The target is an HTH merR-type domain-containing protein from Cyanobacteriota.

Target sequence: MFQVGEVSRRLGLNPQTLYFYERIKLIPSPQRTVAGYRLYTQEDIERIVFITRAKSLGLSLEEIKDILVLKDGGELTCQAVYDRLSQKIQDIQENIHKLQTLHDELLPLLEQCHRNFDHPDPTHQCIVLEKD

Starting nanobody (VHH) sequence, numbered sequentially along the chain: EVQLLESGGGEVQPGGSLRLSCAASGSISGVLSMSWYRQAPGKQREWVSTIANNGYIDYAESVKGRFTISRDNAKNTLYLQMSSLRAEDTAVYYCARLVLAPGSFSSVTDYWGQGTLVTVKP

Structure prediction before any mutation:
Amino acid sequence: MFQVGEVSRRLGLNPQTLYFYERIKLIPSPQRTVAGYRLYTQEDIERIVFITRAKSLGLSLEEIKDILVLKDGGELTCQAVYDRLSQKIQDIQENIHKLQTLHDELLPLLEQCHRNFDHPDPTHQCIVLEKD
Amino acid sequence: EVQLLESGGGEVQPGGSLRLSCAASGSISGVLSMSWYRQAPGKQREWVSTIANNGYIDYAESVKGRFTISRDNAKNTLYLQMSSLRAEDTAVYYCARLVLAPGSFSSVTDYWGQGTLVTVKP
């Protein structure tokens, strides 16, 4: 059993994050001492690690909650995981495309701005972002 | 099997400095955090400092401003720079790593070193 300070240190999470996870029911309410301090089990720690790693893969807290509901019910099959990861990969691929398009749109504007260093507008303001 | 080996302990005068090292004997993947603990004779082991995989660093209040934790990922080595040492810092210092169990998404295992003795003369 571990108090919040040790869990926080071991996992690199501040205690407010752990309290938040409890509040939104991402983790179950931990046991408490007679004095009222939270006591986390090894199982609780591993659930928090699960949440942290899932977040690092780009899953939202709501997606993680959905996965944890399946996991808690013994229904987190390889197919269920595959379906959710496939959708996340597709979402990421769409975002990569959108960011590439934005990158390609920004490059010529940046270059035009750079060329205007030597020929500033008489108003002393850049007009690059005002063009149609 | 991975083994953690501490080194750099020894005797020092009050106000002196030491640098502890903790090297892994093999490659470890999935490290979540690395920590220093210490245990004085007849006392319970106490936490000293942690560096987490995400870059968070924290220190016990008794050592803040005097100890600096760092790591060298290329050498798979954890360090503790200790300065302004006091008699109450006398202890066996242990390194520890919290690591994902092999092939696991979320199960964790602790690895511990054997310890290195630091003695600060009275």

All structures and binding effects described here are computed predictions, not measurements.

The first variant of the nanobody has serine in place of Asn54 in CDR2 and leucine in place of Ser106 in CDR3. In the starting design, the initial incumbent, Asn54 hydrogen bonds to the backbone of target Gly12, and Ser106 rests against target Val49 and Phe50. The pair is expected to reduce affinity sharply and is dropped. No reliable binding geometry emerges, so any explanation is an inference: serine may be too short to reach the backbone, or leucine too large for its site.

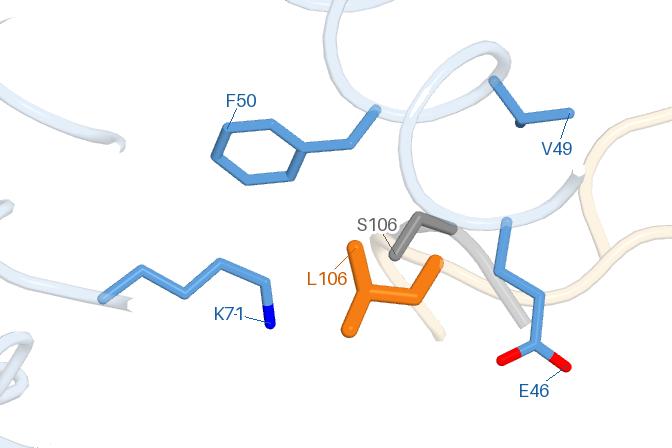
Leucine (orange) in place of Ser106 (gray), with target Glu46, Val49, Phe50 and Lys71 (blue). These views use one predicted model apiece and draw its polar contacts as dashes; some don't hold up in repeat predictions, and the text doesn't count them.

The next variant places tryptophan in place of Phe105 and valine in place of Ser106. Phe105, in CDR3, lies against target Phe50, Arg53 and Leu57, and its backbone hydrogen bonds to Arg53. These mutations are expected to reduce affinity greatly, and the complex cannot be modeled with confidence. Enlarging two adjacent side chains may keep the loop from settling onto the target helix.

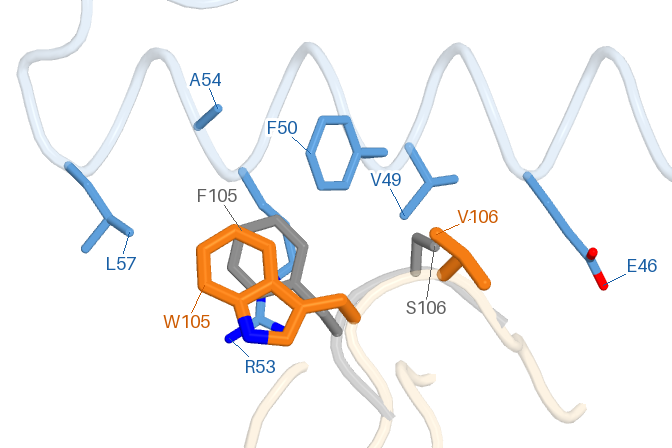
Tryptophan and valine in place of Phe105 and Ser106, near target Val49, Phe50, Arg53 and Leu57.

Asparagine then stands in place of both Ser104 and Ser107, CDR3 residues that only graze target Arg53 and Glu46, respectively. The change is expected to reduce affinity by a wide margin. The new contacts are uncertain, and the faint original ones do not explain so large an effect.

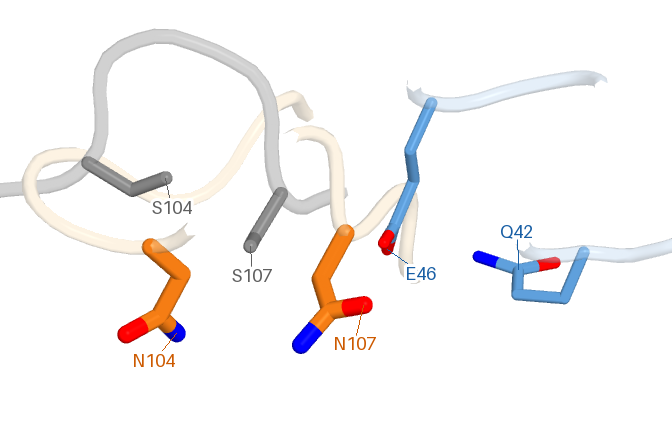
Asparagines in place of Ser104 and Ser107, overlaid on the incumbent's pose, with target Gln42 and Glu46.

Another variant carries arginine in place of Ser33 and lysine in place of Ser107. Ser33, in CDR1, hydrogen bonds to the backbone of target Arg10, while Ser107 sits at the edge of target Glu46. Together they are expected to reduce affinity, and the starting design remains the incumbent. The variant has no dependable placement. A long arginine may be unable to reproduce serine's close approach to the backbone, although the pairing does not separate the two effects.

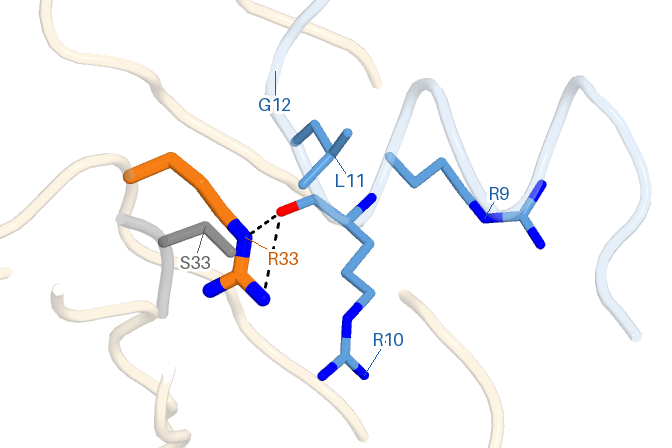
Arginine in place of Ser33, with target Arg9, Arg10, Leu11 and Gly12.

Glutamine in place of Tyr56, a CDR2 residue lying over target Gly12, is combined with aspartate in place of Phe105, which covers target Phe50, Arg53 and Leu57. This combination is expected to reduce affinity severely, and its interface is unresolved. Aspartate could in principle pair with arginine, but it brings a small, charged group to a largely nonpolar patch. Losing either aromatic ring may contribute.

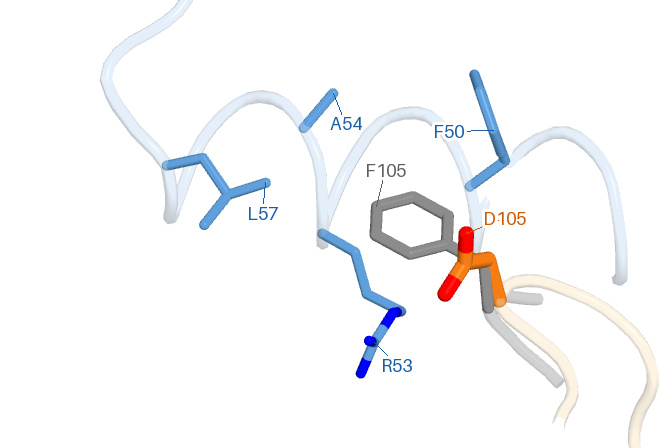
Aspartate in place of Phe105, with target Phe50, Arg53, Ala54 and Leu57.

The following variant has phenylalanine in place of Leu32, the CDR1 contact with target Val49, and isoleucine in place of Phe105, beside target Phe50. It is expected to reduce affinity greatly and yields no trustworthy complex. Both positions stay hydrophobic, which suggests that shape matters at one or both. Isoleucine branches close to the backbone and lacks the flat face of a ring.

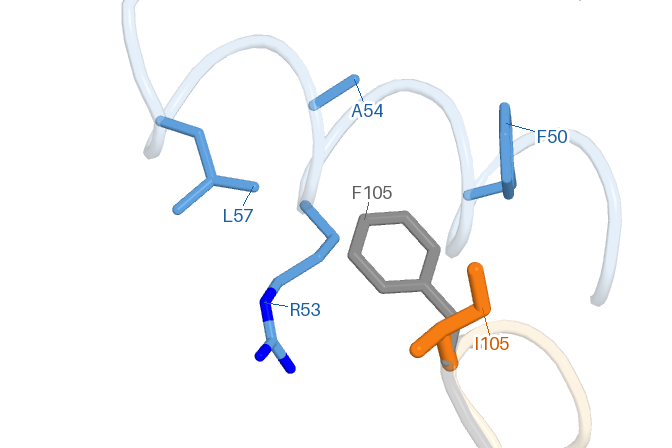
Isoleucine in place of Phe105, with target Phe50, Arg53, Ala54 and Leu57.

Methionine in place of Leu32 comes next, with proline in place of Ser104. The original residues press on target Val49 and brush target Arg53, respectively. The mutations are expected to reduce affinity steeply, leaving the bound arrangement uncertain. Proline restricts the backbone and removes an amide hydrogen, so it may reshape CDR3 just before Phe105, while flexible methionine may pack less snugly than leucine.

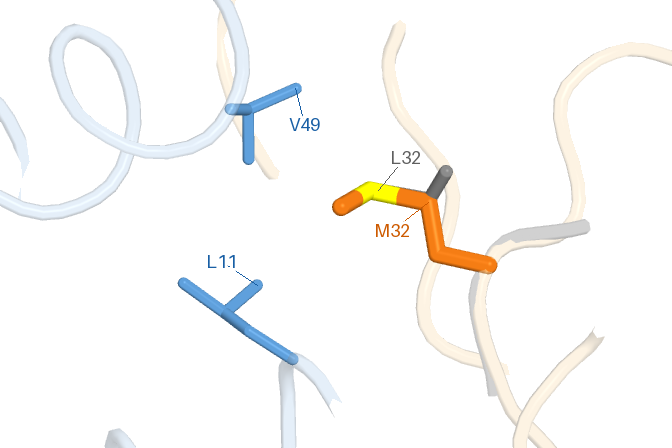
Methionine in place of Leu32, superimposed on the incumbent's pose, with target Leu11 and Val49.

Isoleucine in place of Leu32, again beside target Val49, is paired with glutamate in place of Ala52, a CDR2 residue in marginal contact with target Gly12. This variant is expected to reduce affinity and is set aside. Its contacts cannot be assigned reliably. Glutamate may add unwelcome bulk and charge near the target loop, or the altered branching at position 32 may loosen the fit.

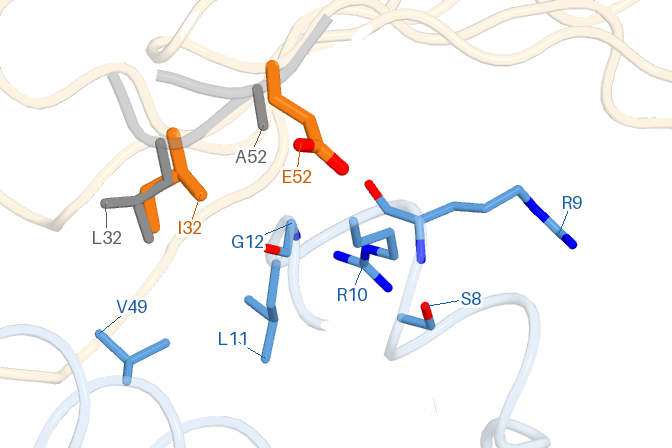
Isoleucine and glutamate in place of Leu32 and Ala52, with target Ser8 through Gly12 and Val49.

A further variant has phenylalanine in place of Ser33 and leucine in place of Val108. Ser33 bonds to the main chain of target Arg10. Val108, in CDR3, touches target Val49 and uses its own backbone to hydrogen bond to target Glu46. The pair is expected to reduce affinity heavily, with no convincing docked structure. Phenylalanine has no hydroxyl to offer the target backbone, and both replacements probably need more room than is available.

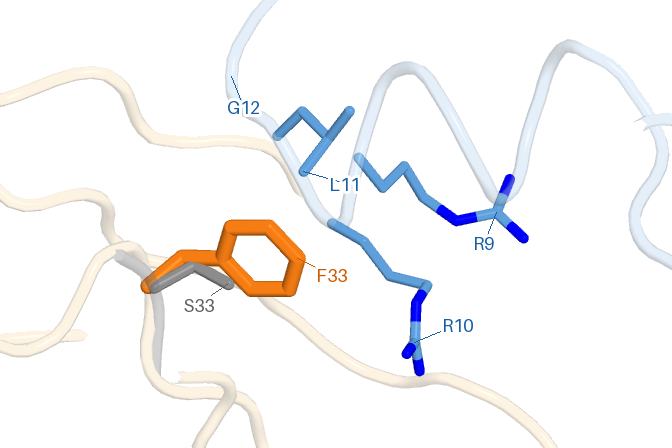
Phenylalanine in place of Ser33, overlaid on the incumbent's pose, with target Arg9 through Gly12.

Two CDR3 mutations follow: glutamine in place of Leu98, which leans on target Arg10, and lysine in place of Phe105, the partner of target Phe50, Arg53 and Leu57. They are expected to reduce affinity drastically. No clear binding mode remains, plausibly because both trade nonpolar surface for polar groups, and lysine would also bring a positive charge toward target Arg53.

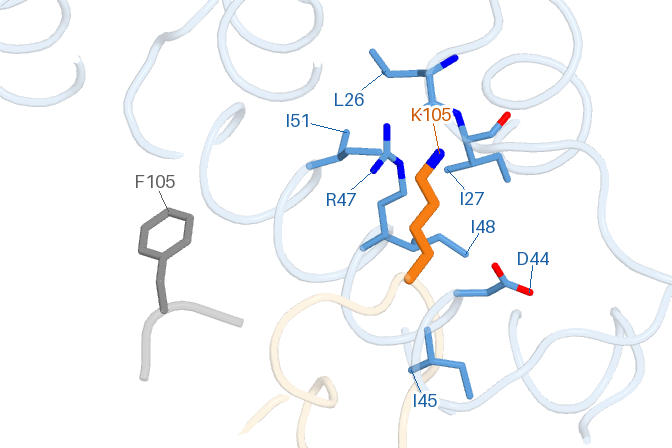
Lysine in place of Phe105, superimposed on the incumbent's pose, with target residues including Asp44, Arg47, Ile48 and Ile51.

Tyrosine in place of Phe105 and tryptophan in place of Ser106 alter the stretch of CDR3 that meets target Val49, Phe50, Arg53 and Leu57. The variant is expected to reduce affinity sharply, and its position on the target is ill defined. Tyrosine adds only a hydroxyl, whereas tryptophan is far larger than serine. Crowding at position 106 is therefore plausible, though the hydroxyl could carry its own cost.

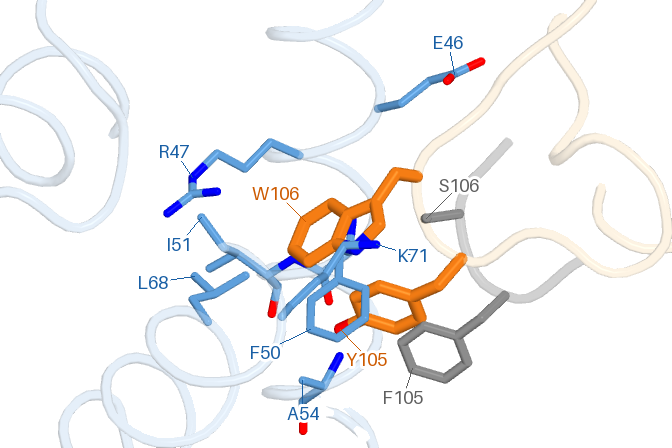
Tyrosine and tryptophan in place of Phe105 and Ser106, overlaid on the incumbent's pose, with target Glu46, Phe50, Ile51 and Ala54.

The next combination is asparagine in place of Tyr56, over target Gly12, and arginine in place of Ser106, against target Val49 and Phe50. It is expected to reduce affinity greatly. The modeled contacts are unreliable, but a long, charged side chain seems poorly suited to a close fit against two hydrophobic residues. The shorter residue at position 56 may also lose contact with the target loop.

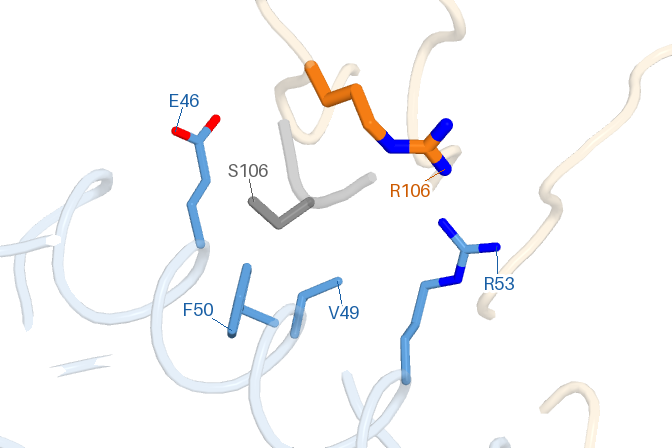
Arginine in place of Ser106, set onto the incumbent's pose, with target Glu46, Val49, Phe50 and Arg53.

Isoleucine in place of Ser106 is then joined by lysine in place of Val108. Both original residues contact target Val49. These mutations are expected to reduce affinity severely, so the starting design is still the incumbent. Although no well-defined complex is available, isoleucine may crowd the helix, and lysine may carry a charge into a nonpolar contact.

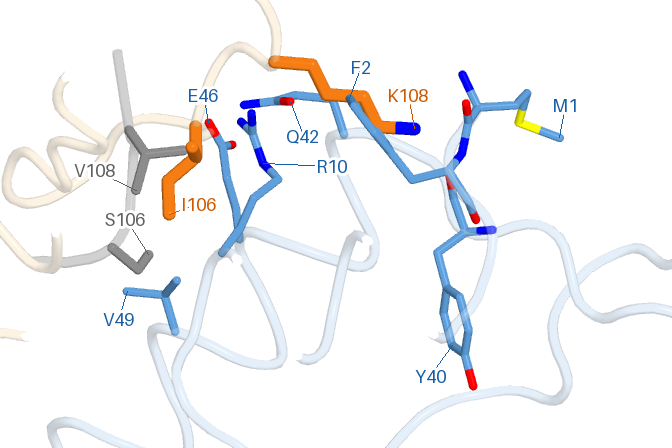
Isoleucine and lysine in place of Ser106 and Val108, overlaid on the incumbent's pose, with target Arg10, Gln42, Glu46 and Val49.

Another variant has histidine in place of Thr50, in CDR2, and lysine in place of Ser107. The original residues make only glancing contact with target Arg9 and Glu46, respectively. The pair is expected to enhance affinity, and both mutations pass into the new incumbent. His50 now lies against Arg9, and Lys107 against Glu46. The longer side chains appear to fill out two marginal contacts, and lysine complements the charge of glutamate, but neither mutation can be credited alone. Since Lys107 is accommodated here, arginine at position 33 becomes the likelier cause of the earlier loss involving this lysine.

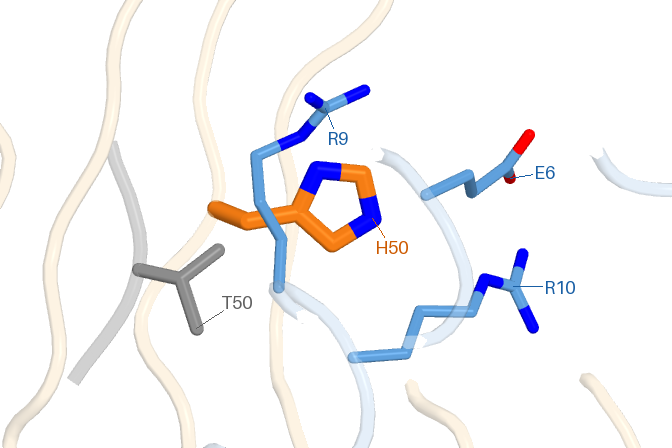
Histidine in place of Thr50, with target Glu6, Arg9 and Arg10.

On this background, glutamate in place of Tyr56 accompanies alanine in place of Val99. Tyr56 now only skims target Gly12, and Val99, in CDR3, has no persistent target contact. The changes are expected to reduce affinity and are not kept. Glu56 likewise skims Gly12 and Ala99 gains no lasting contact, so the contacts do not account for the loss. An unfavorable charge at position 56 or weaker internal support for CDR3 is possible.

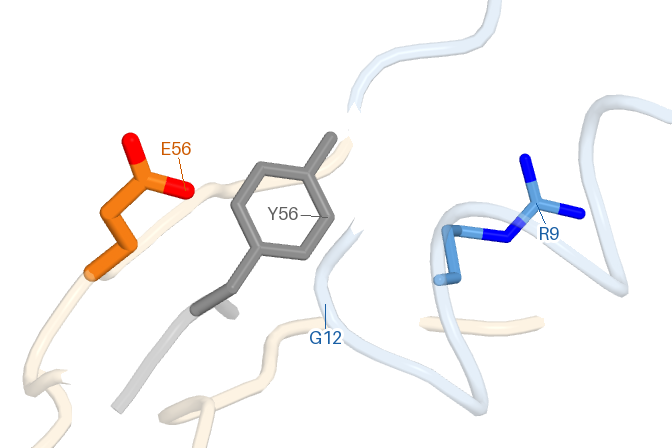
Glutamate in place of Tyr56, with target Arg9 and Gly12.

Tyrosine in place of Phe105 is next paired with phenylalanine in place of Ser106, where the incumbent still covers target Val49, Phe50, Arg53 and Leu57. This variant is expected to reduce affinity by a large margin and cannot be placed reliably. As with tryptophan at position 106, the added ring may push CDR3 off the helix, while the effect of tyrosine remains unseparated.

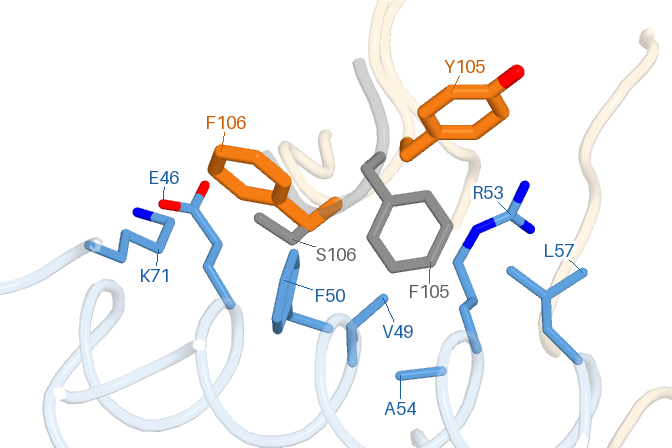
Tyrosine and phenylalanine in place of Phe105 and Ser106, with target Val49, Phe50, Arg53 and Leu57.

Threonine in place of His50, a return to the starting residue, comes with lysine in place of Tyr56. In the incumbent, His50 rests on target Arg9 and Tyr56 scarcely reaches target Gly12. The combination is expected to enhance affinity and becomes the incumbent, retaining Lys107. Thr50 maintains the contact with Arg9, and Lys56 settles against Gly12. Histidine thus seems dispensable, and lysine's flexible chain may follow the target loop more closely than a rigid ring does, although the two mutations are not assessed separately.

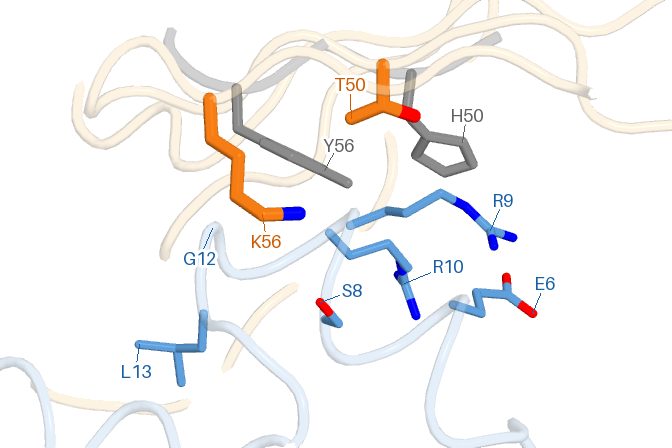
Lysine and threonine in place of Tyr56 and His50, with target Ser8, Arg9, Gly12 and Leu13.

Glycine in place of Leu98 is combined with leucine in place of Phe105. Leu98 contacts target Arg10, and Phe105 spans target Phe50, Arg53 and Leu57. The mutations are expected to reduce affinity greatly, and the incumbent stands. The bound geometry is uncertain, but glycine removes a packing side chain and may loosen the base of CDR3, while leucine probably covers less of the helix than phenylalanine.

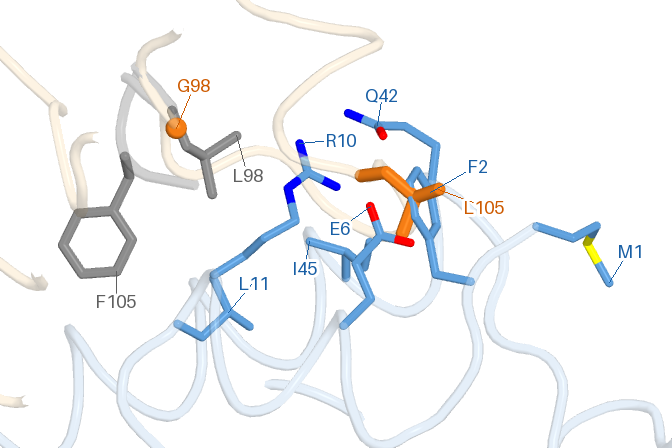
Leucine and glycine in place of Phe105 and Leu98, overlaid on the incumbent's pose, with target Glu6, Arg10, Leu11, Gln42 and Ile45.

The best design overall differs from the start by lysine in place of Tyr56 and lysine in place of Ser107. Together these are expected to enhance affinity greatly over the starting design, with a moderately confident interface in which Lys107 forms a salt bridge to target Glu46.

Final sequence: EVQLLESGGGEVQPGGSLRLSCAASGSISGVLSMSWYRQAPGKQREWVSTIANNGKIDYAESVKGRFTISRDNAKNTLYLQMSSLRAEDTAVYYCARLVLAPGSFSKVTDYWGQGTLVTVKP

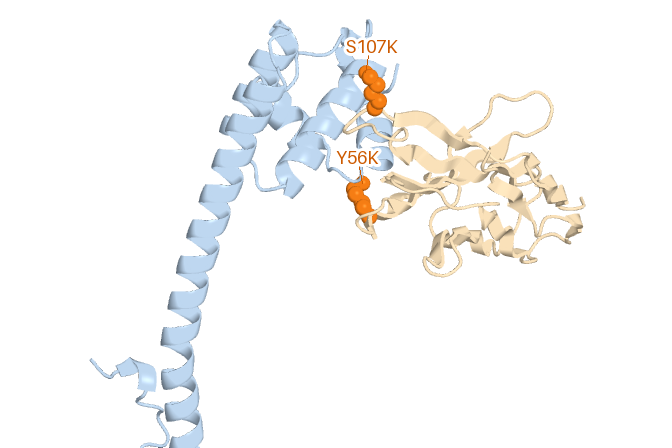
The final complex, with the target in pale blue, the binder in pale orange, and binder Lys56 and Lys107 as orange spheres.

The predictions favor a binder that engages two regions of this target. Along the target helix from Gln42 to Leu57, binder Phe105 covers Phe50, Arg53 and Leu57, with a small Ser106 beside it and Leu100 against Arg53. Nonpolar Leu32 and Val108 meet target Val49, the Val108 backbone hydrogen bonds to target Gln42 and Glu46, and a positive side chain at position 107 complements Glu46.

In the second region, target Arg9 through Gly12, the predictions favor compact polar residues, Ser33 and Asn54, that bond to the target backbone. Binder Trp47, Thr50 and Asp58 lie against target Arg9. Leu98 and Asp110 hold target Arg10 through nonpolar contact and a salt bridge, respectively, and Lys56 rests on target Gly12.

The predictions argue most consistently against replacing Phe105, even with another hydrophobic residue, and against enlarging Ser106. They also disfavor variants with bulk at position 33 or without Leu32, Leu98 or Val108. Because every variant changes two residues, these preferences are patterns across pairs of mutations, and the contribution of each position remains an inference.